Scientist: This site mixes lysines, arginines and glutamates with aromatic rings, mostly along helices and strands. How does an antibody pair those charges while covering the greasy surfaces between them?

The target is a GIY-YIG nuclease family protein from Flavobacteriaceae: MSHCYILYSKLKDKFYIGFTQENLMDRIAKHNKGTYGRNTYTVLATDWELFFSLKCECTDQAIAVEKHIKRMKSKTYIRNLRKYPEMCGRILDLYRNKCDKST

The starting antibody Fv has these heavy (HC) and light (LC) chains: VH: EVKLEESGGGLVQPGGSMKLSCVASGFTFSNPDVNWVRQSPEKGLEWVAEIVRGTTFAVTYYAESVKGRFTISSDKSKRSVYLQMNNLRAEDTGIYFCSLFYLYRDYWGQGTLVTVSS VL: QAVVTQESALTTSPGETVTLTCRSSTGLRPFNPYVNWVQEKPDHLFTGLIGGISNRNPGVPARFSGSLIGDKAALTITGAQTDDEAIYFCALNLEDYLVFGGGTKLTVL

A model of the two together, with the target as the first chain:
Amino acid sequence: MSHCYILYSKLKDKFYIGFTQENLMDRIAKHNKGTYGRNTYTVLATDWELFFSLKCECTDQAIAVEKHIKRMKSKTYIRNLRKYPEMCGRILDLYRNKCDKST
Amino acid sequence: EVKLEESGGGLVQPGGSMKLSCVASGFTFSNPDVNWVRQSPEKGLEWVAEIVRGTTFAVTYYAESVKGRFTISSDKSKRSVYLQMNNLRAEDTGIYFCSLFYLYRDYWGQGTLVTVSS
Amino acid sequence: QAVVTQESALTTSPGETVTLTCRSSTGLRPFNPYVNWVQEKPDHLFTGLIGGISNRNPGVPARFSGSLIGDKAALTITGAQTDDEAIYFCALNLEDYLVFGGGTKLTVL
């Protein structure tokens, strides 16, 4: 079971969009501890909080959903994912075929 | 019954500051989205700002026309949302409403008048 | 910047069905077509009617319904009543902000 997730940092006033096969809370904790901080130009926030998450049926769907949300480049789109539950169902349905095992 | 009451409006000179308040009652849902919307004869209804709260976060959104000048904030213990308005301009004149959105439901207050004039 | 257009005025009679429309100059967002409808009565009394395309607020009569029709959002009043005389605004989600239409003044004679 994979998740597409959205974090918010008050310090940066920014969203972060990712996916994971790990436990979601463990993933957030790693972001806040800087465990992924191999990038020399990255200034890591320590206050990342879960804004929203979607359970996906497979990892390929989670990746596709992550890319979809990133392509929108819209804070309003991100806000509306939380605001309108049927919006999430539509996005999951759009990429459900990514989980076909015959492919 | 959901009730919203705005206050804090009045007359202010250009460049001045003012703080609006919105007190909300009559609901049990914990984290409604709250917006400020203003109405003027020249621009009609114009969205100003939103605060989106979760258990541990508050995300704020602003119209481009007010970014850097206005700050939306909240005090959950007082069931209140605020709009701090700085460096006010004549085009900020209007009736300011708070509105509360939860699970497709949209509730409005009565409005408070802000007049920015020399 | 996108413009949201509504009919400026419509006239109907008690018992008639009337549809108000709301259109964006840039079209509805394919993945974010959500619209809210708000009624204004004198003096500046706003009541939320419809949220998220078609969801009625508590206490809003069933004669009010929301939908998408082609490239427009629509508010339909089935069996209009004299106290439905008001100004009706739509609000559309556009990229980085919400945009209200100019409002439709509905007269019920």

Colleague: Every structure and binding effect here is computed, not measured. Numbering is sequential along each chain, and residues without HC or LC belong to the target.

Scientist: What happens with LC G52I in CDR-L2 and LC N93L in CDR-L3?

Colleague: That candidate comes out far behind the start in the prediction. LC G52 grazes Y84 and E86, while LC N93 rests on T76 and hydrogen-bonds to N80. Leucine cannot make that bond, and isoleucine may crowd its neighbors, but no reliable binding arrangement emerges to show either effect.

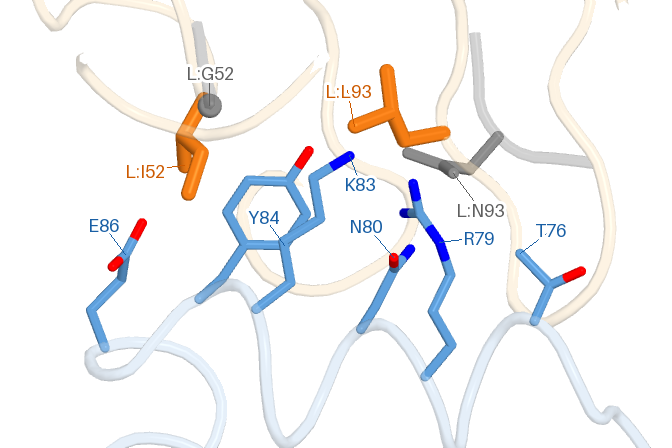
LC N93L and LC G52I are laid onto the earlier pose near T76, N80, Y84 and E86, with old side chains gray, new ones orange and target residues blue. Here and below, any dashes link polar atoms that lie close in one sampled model; only those that persist from model to model count as bonds in the text.

Scientist: And HC V52T with HC V59I, both in CDR-H2?

Colleague: They are predicted to be very harmful, leaving the pose uncertain. HC V52 lies against F51 and R82, and HC V59 against Y8, F15 and F51. Adding a hydroxyl and extra bulk may disturb this largely aromatic patch.

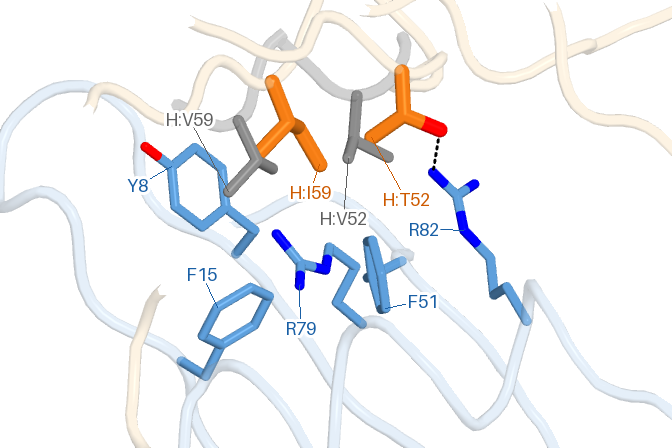
HC V52T and HC V59I are shown with Y8, F15, F51 and R82.

Scientist: What about LC P33S in CDR-L1 with LC N93L?

Colleague: The prediction puts it far behind, without a dependable pose. LC P33 only brushes R90, though serine could loosen the loop, and leucine again removes the amide that bonds to N80.

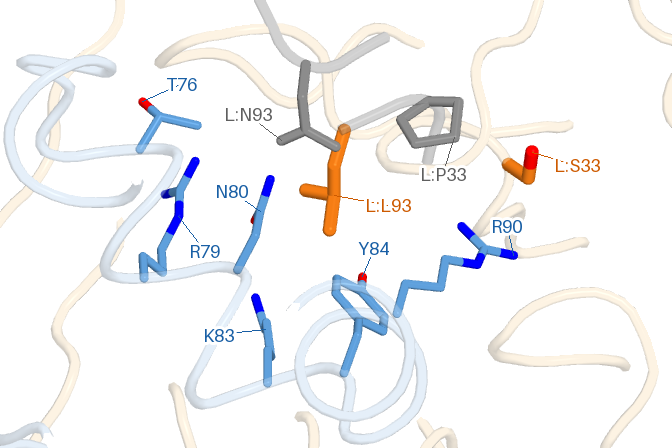
LC N93L and LC P33S appear with T76, N80 and R90.

Scientist: How does HC F57H in CDR-H2 fare with HC F101Y in CDR-H3?

Colleague: It falls far behind in the prediction. HC F57 presses against E49, L50, F51 and R82, with a backbone bond to E49, and HC F101 sits on K83 and Y84. More polar rings may suit these surfaces poorly, though the new contacts are unresolved.

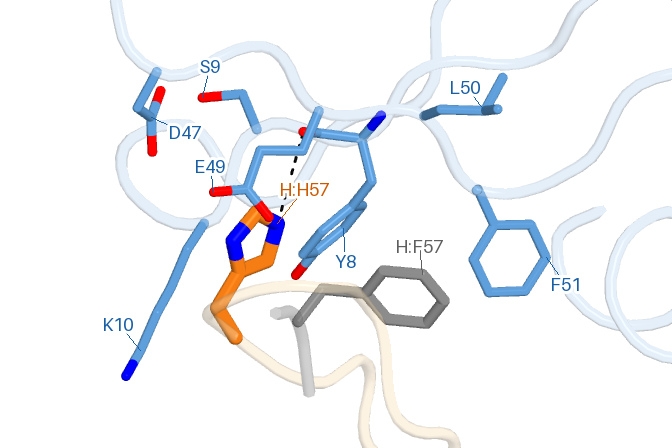
HC F57H is shown beside E49, L50 and F51.

Scientist: Suppose LC N93L comes with LC D96N in the same loop?

Colleague: That is predicted to be strongly harmful, with no convincing placement. LC D96 skims K73 through T76, so neutralizing it may weaken attraction to the lysines. Leucine at LC 93 is a recurring suspect, but always has a companion substitution.

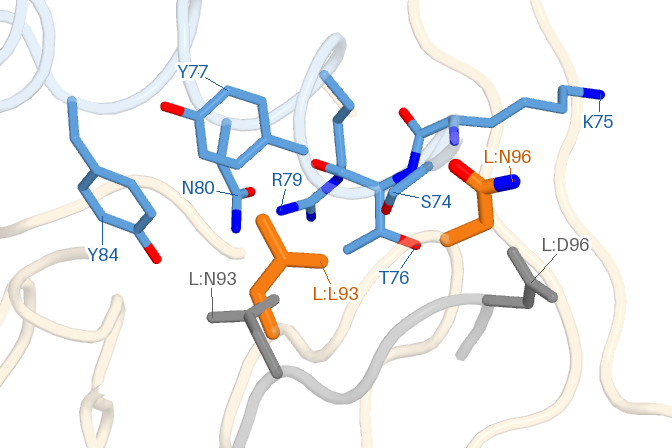
LC N93L and LC D96N are laid onto the earlier pose near K75, T76 and N80.

Scientist: What do HC R53H in CDR-H2 and LC G52S do?

Colleague: They come out behind in the prediction. HC H53 keeps the backbone bond to R82, and LC S52 settles against Y84 and E86, hydrogen-bonding to the latter. HC T55 and HC T60 gain bonds too. However, HC V59 leaves F51, and HC Y104 stops packing against Y84 and E86, which may outweigh the gains.

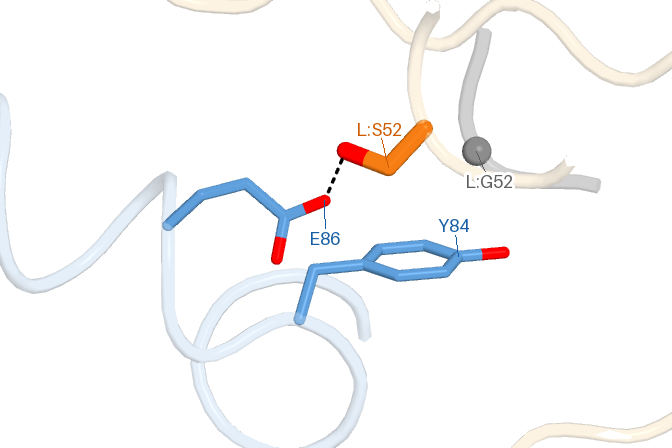
LC G52S is shown with Y84 and E86.

Scientist: And HC T56S in CDR-H2 with LC N93Q?

Colleague: A large predicted setback, with no trustworthy pose. HC T56 hydrogen-bonds to E49, and LC N93 to N80. Both replacements keep their polar groups, so the contacts offer no clear explanation.

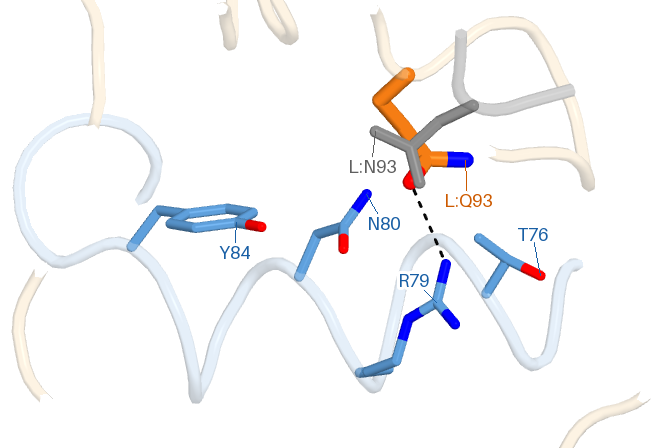
LC N93Q appears among T76, R79, N80 and Y84.

Scientist: What about LC Y34W in CDR-L1 with LC E95D in CDR-L3?

Colleague: This candidate comes out ahead in the prediction and becomes the running best, so both substitutions carry forward. LC Y34 lies on Y84, E86 and M87 and hydrogen-bonds to R90. Tryptophan trades that bond for packing against R90, and its broader ring plausibly covers the patch better. LC D95 loses the backbone bonds to S74 and T76, while HC E50 gains a salt bridge to K83. Neither substitution can be credited alone.

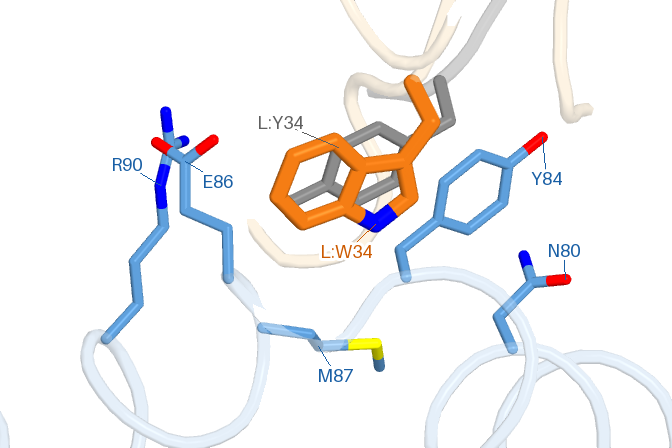
LC Y34W is shown against Y84, E86, M87 and R90.

Scientist: From there, how do HC L103T in CDR-H3 and LC N55I in CDR-L2 fare?

Colleague: They are predicted to be very harmful, and the pose becomes unreliable. HC L103 rests on P85, which smaller, more polar threonine may cover poorly. LC N55 lies at the edge of E86, whose charge isoleucine cannot help satisfy.

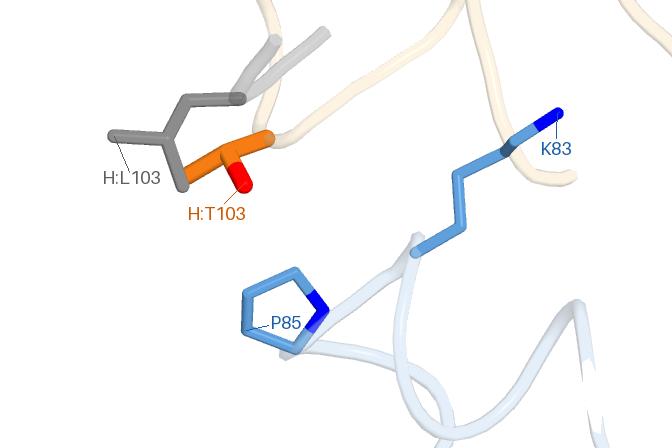
HC L103T appears near K83 and P85.

Scientist: And LC I53T in CDR-L2 with LC Y97N in CDR-L3?

Colleague: The prediction places them behind the running best. LC 53 loses its faint contact with R90. LC 97, previously just brushing T76, now hydrogen-bonds to T76 and R79. But LC F31 leaves M72 and LC N93 loses its bond to N80, so the new bonds may come at their neighbors' expense.

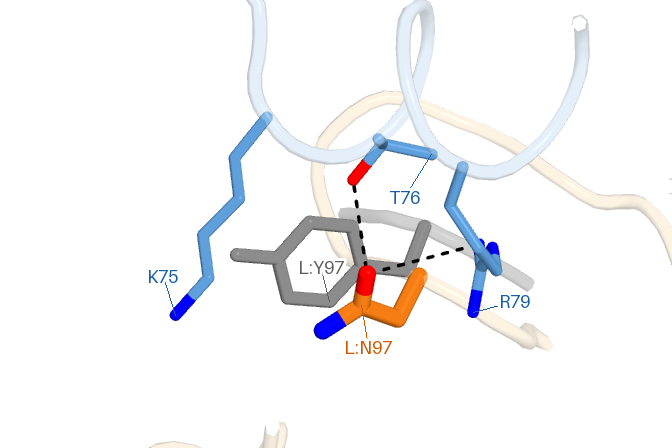
LC Y97N is shown with K75, T76 and R79.

Scientist: What follows from HC L103Y with LC G52H?

Colleague: It lands far behind in the prediction, with no settled pose. Rings replace the leucine on P85 and the glycine beside Y84 and E86. Crowding along this short stretch is a plausible cause.

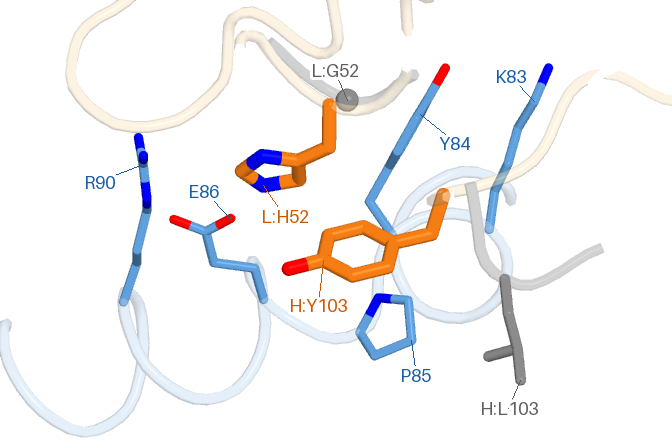
HC L103Y and LC G52H are laid onto the earlier pose near Y84, P85 and E86.

Scientist: How about HC D33S in CDR-H1 with LC N93T?

Colleague: The pair is predicted to be harmful. HC 33 goes from grazing K83 to packing against it, but sheds its negative charge. LC T93 rests on T76 and keeps the bond to N80, losing the one asparagine makes to R79 in the running best. Either loss could matter on this basic surface.

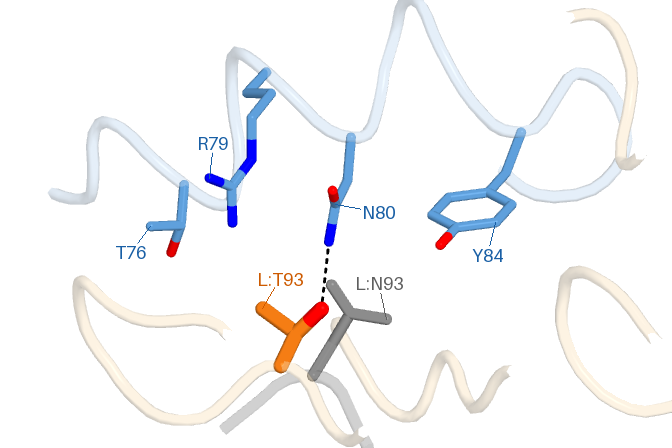
LC N93T is shown with T76, R79 and N80.

Scientist: And HC Y104G in CDR-H3 with LC N93Q?

Colleague: This comes out ahead in the prediction, and both substitutions join the running best. HC Y104 lies on Y84 and P85 and bonds to the E86 backbone, whereas glycine bonds backbone to backbone with K83. LC Q93 gives up the bonds to R79 and N80, keeping only light contact. HC D33 gains salt bridges to R82 and K83, and HC N31 a backbone bond to R82, although HC V59 leaves F15 and F51 and HC Y61 loses its bond to K75.

Removing the ring may let the heavy chain settle closer to the basic residues. LC N93Q also appears in a candidate far behind, so its effect may depend on context.

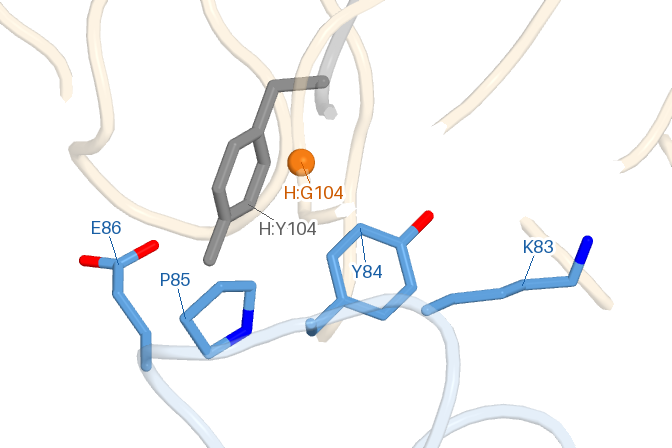
HC Y104G is shown beside K83, Y84, P85 and E86.

Scientist: What do HC D33E and LC I53N do?

Colleague: They are predicted to do substantial harm. Glutamate bridges R79 and K83 instead of R82 and K83, and LC 53 loses the backbone bond it now makes to E86. The pose shifts, bringing LC W34 onto T76 and Y77 while HC E50 loses K83 and HC N31 loses R82. The longer acid may pull the charge network out of register.

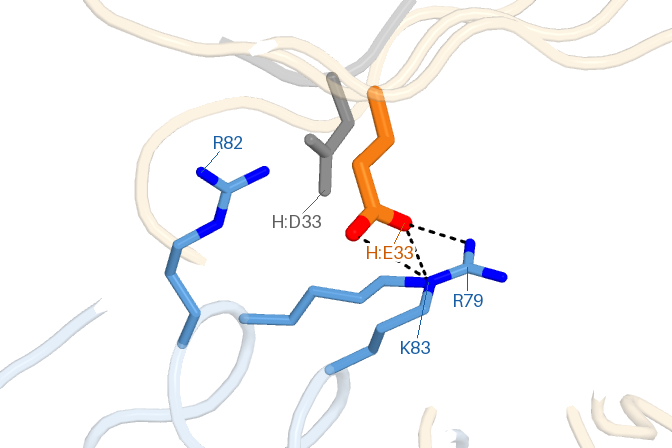
HC D33E appears with R79, R82 and K83.

Scientist: And HC E50D in CDR-H2 with LC G52I?

Colleague: Far behind in the prediction, with no credible pose. HC E50 bridges R79 and K83, which shorter aspartate may struggle to reach, and isoleucine again adds bulk beside Y84 and E86.

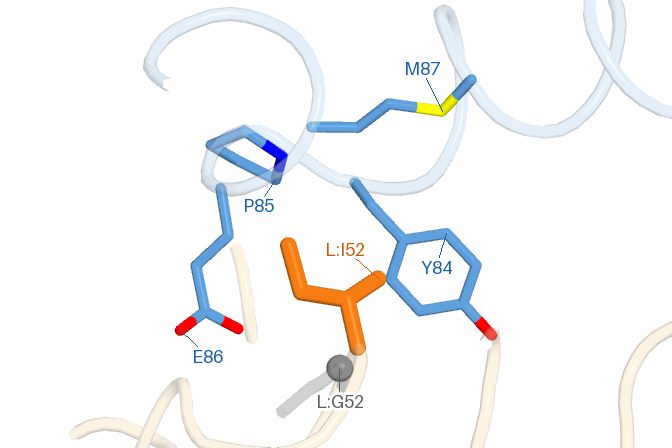
LC G52I is laid onto the earlier pose near Y84, P85, E86 and M87.

Scientist: Which design is best overall?

Colleague: The one carrying LC Y34W, LC E95D, LC N93Q and HC Y104G, which comes out far ahead of the start with a confidently predicted interface. Its sequences are: VH: EVKLEESGGGLVQPGGSMKLSCVASGFTFSNPDVNWVRQSPEKGLEWVAEIVRGTTFAVTYYAESVKGRFTISSDKSKRSVYLQMNNLRAEDTGIYFCSLFYLGRDYWGQGTLVTVSS VL: QAVVTQESALTTSPGETVTLTCRSSTGLRPFNPWVNWVQEKPDHLFTGLIGGISNRNPGVPARFSGSLIGDKAALTITGAQTDDEAIYFCALQLDDYLVFGGGTKLTVL

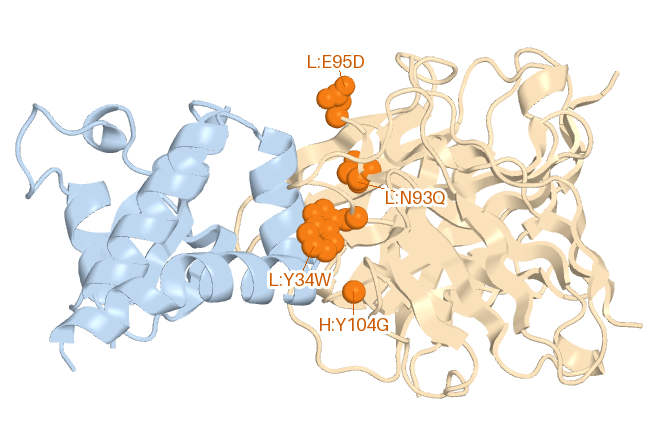
The final complex shows the target in pale blue, the binder in pale orange and side chains differing from the start as orange spheres.

Scientist: So what does this target want from a binder?

Colleague: The predictions favor acids of suitable reach facing R79, R82 and K83: aspartate at HC 33 and LC 96, glutamate at HC 50. They favor tryptophan at LC 34 across Y84, M87 and R90, and nonpolar packing from HC F57 and HC V59 around Y8, HC F101 on K83 and Y84, and HC L103 on P85. Hydrogen bonds complete the interface, from CDR-H2 to E49, CDR-L2 to E86, LC N32 to N80 and the HC G104 backbone to K83.

Since substitutions come in pairs, the cautions are tentative. The predictions disfavor enlarging LC G52, putting leucine at LC 93, changing the length of the HC acids, and making the HC packing residues more polar.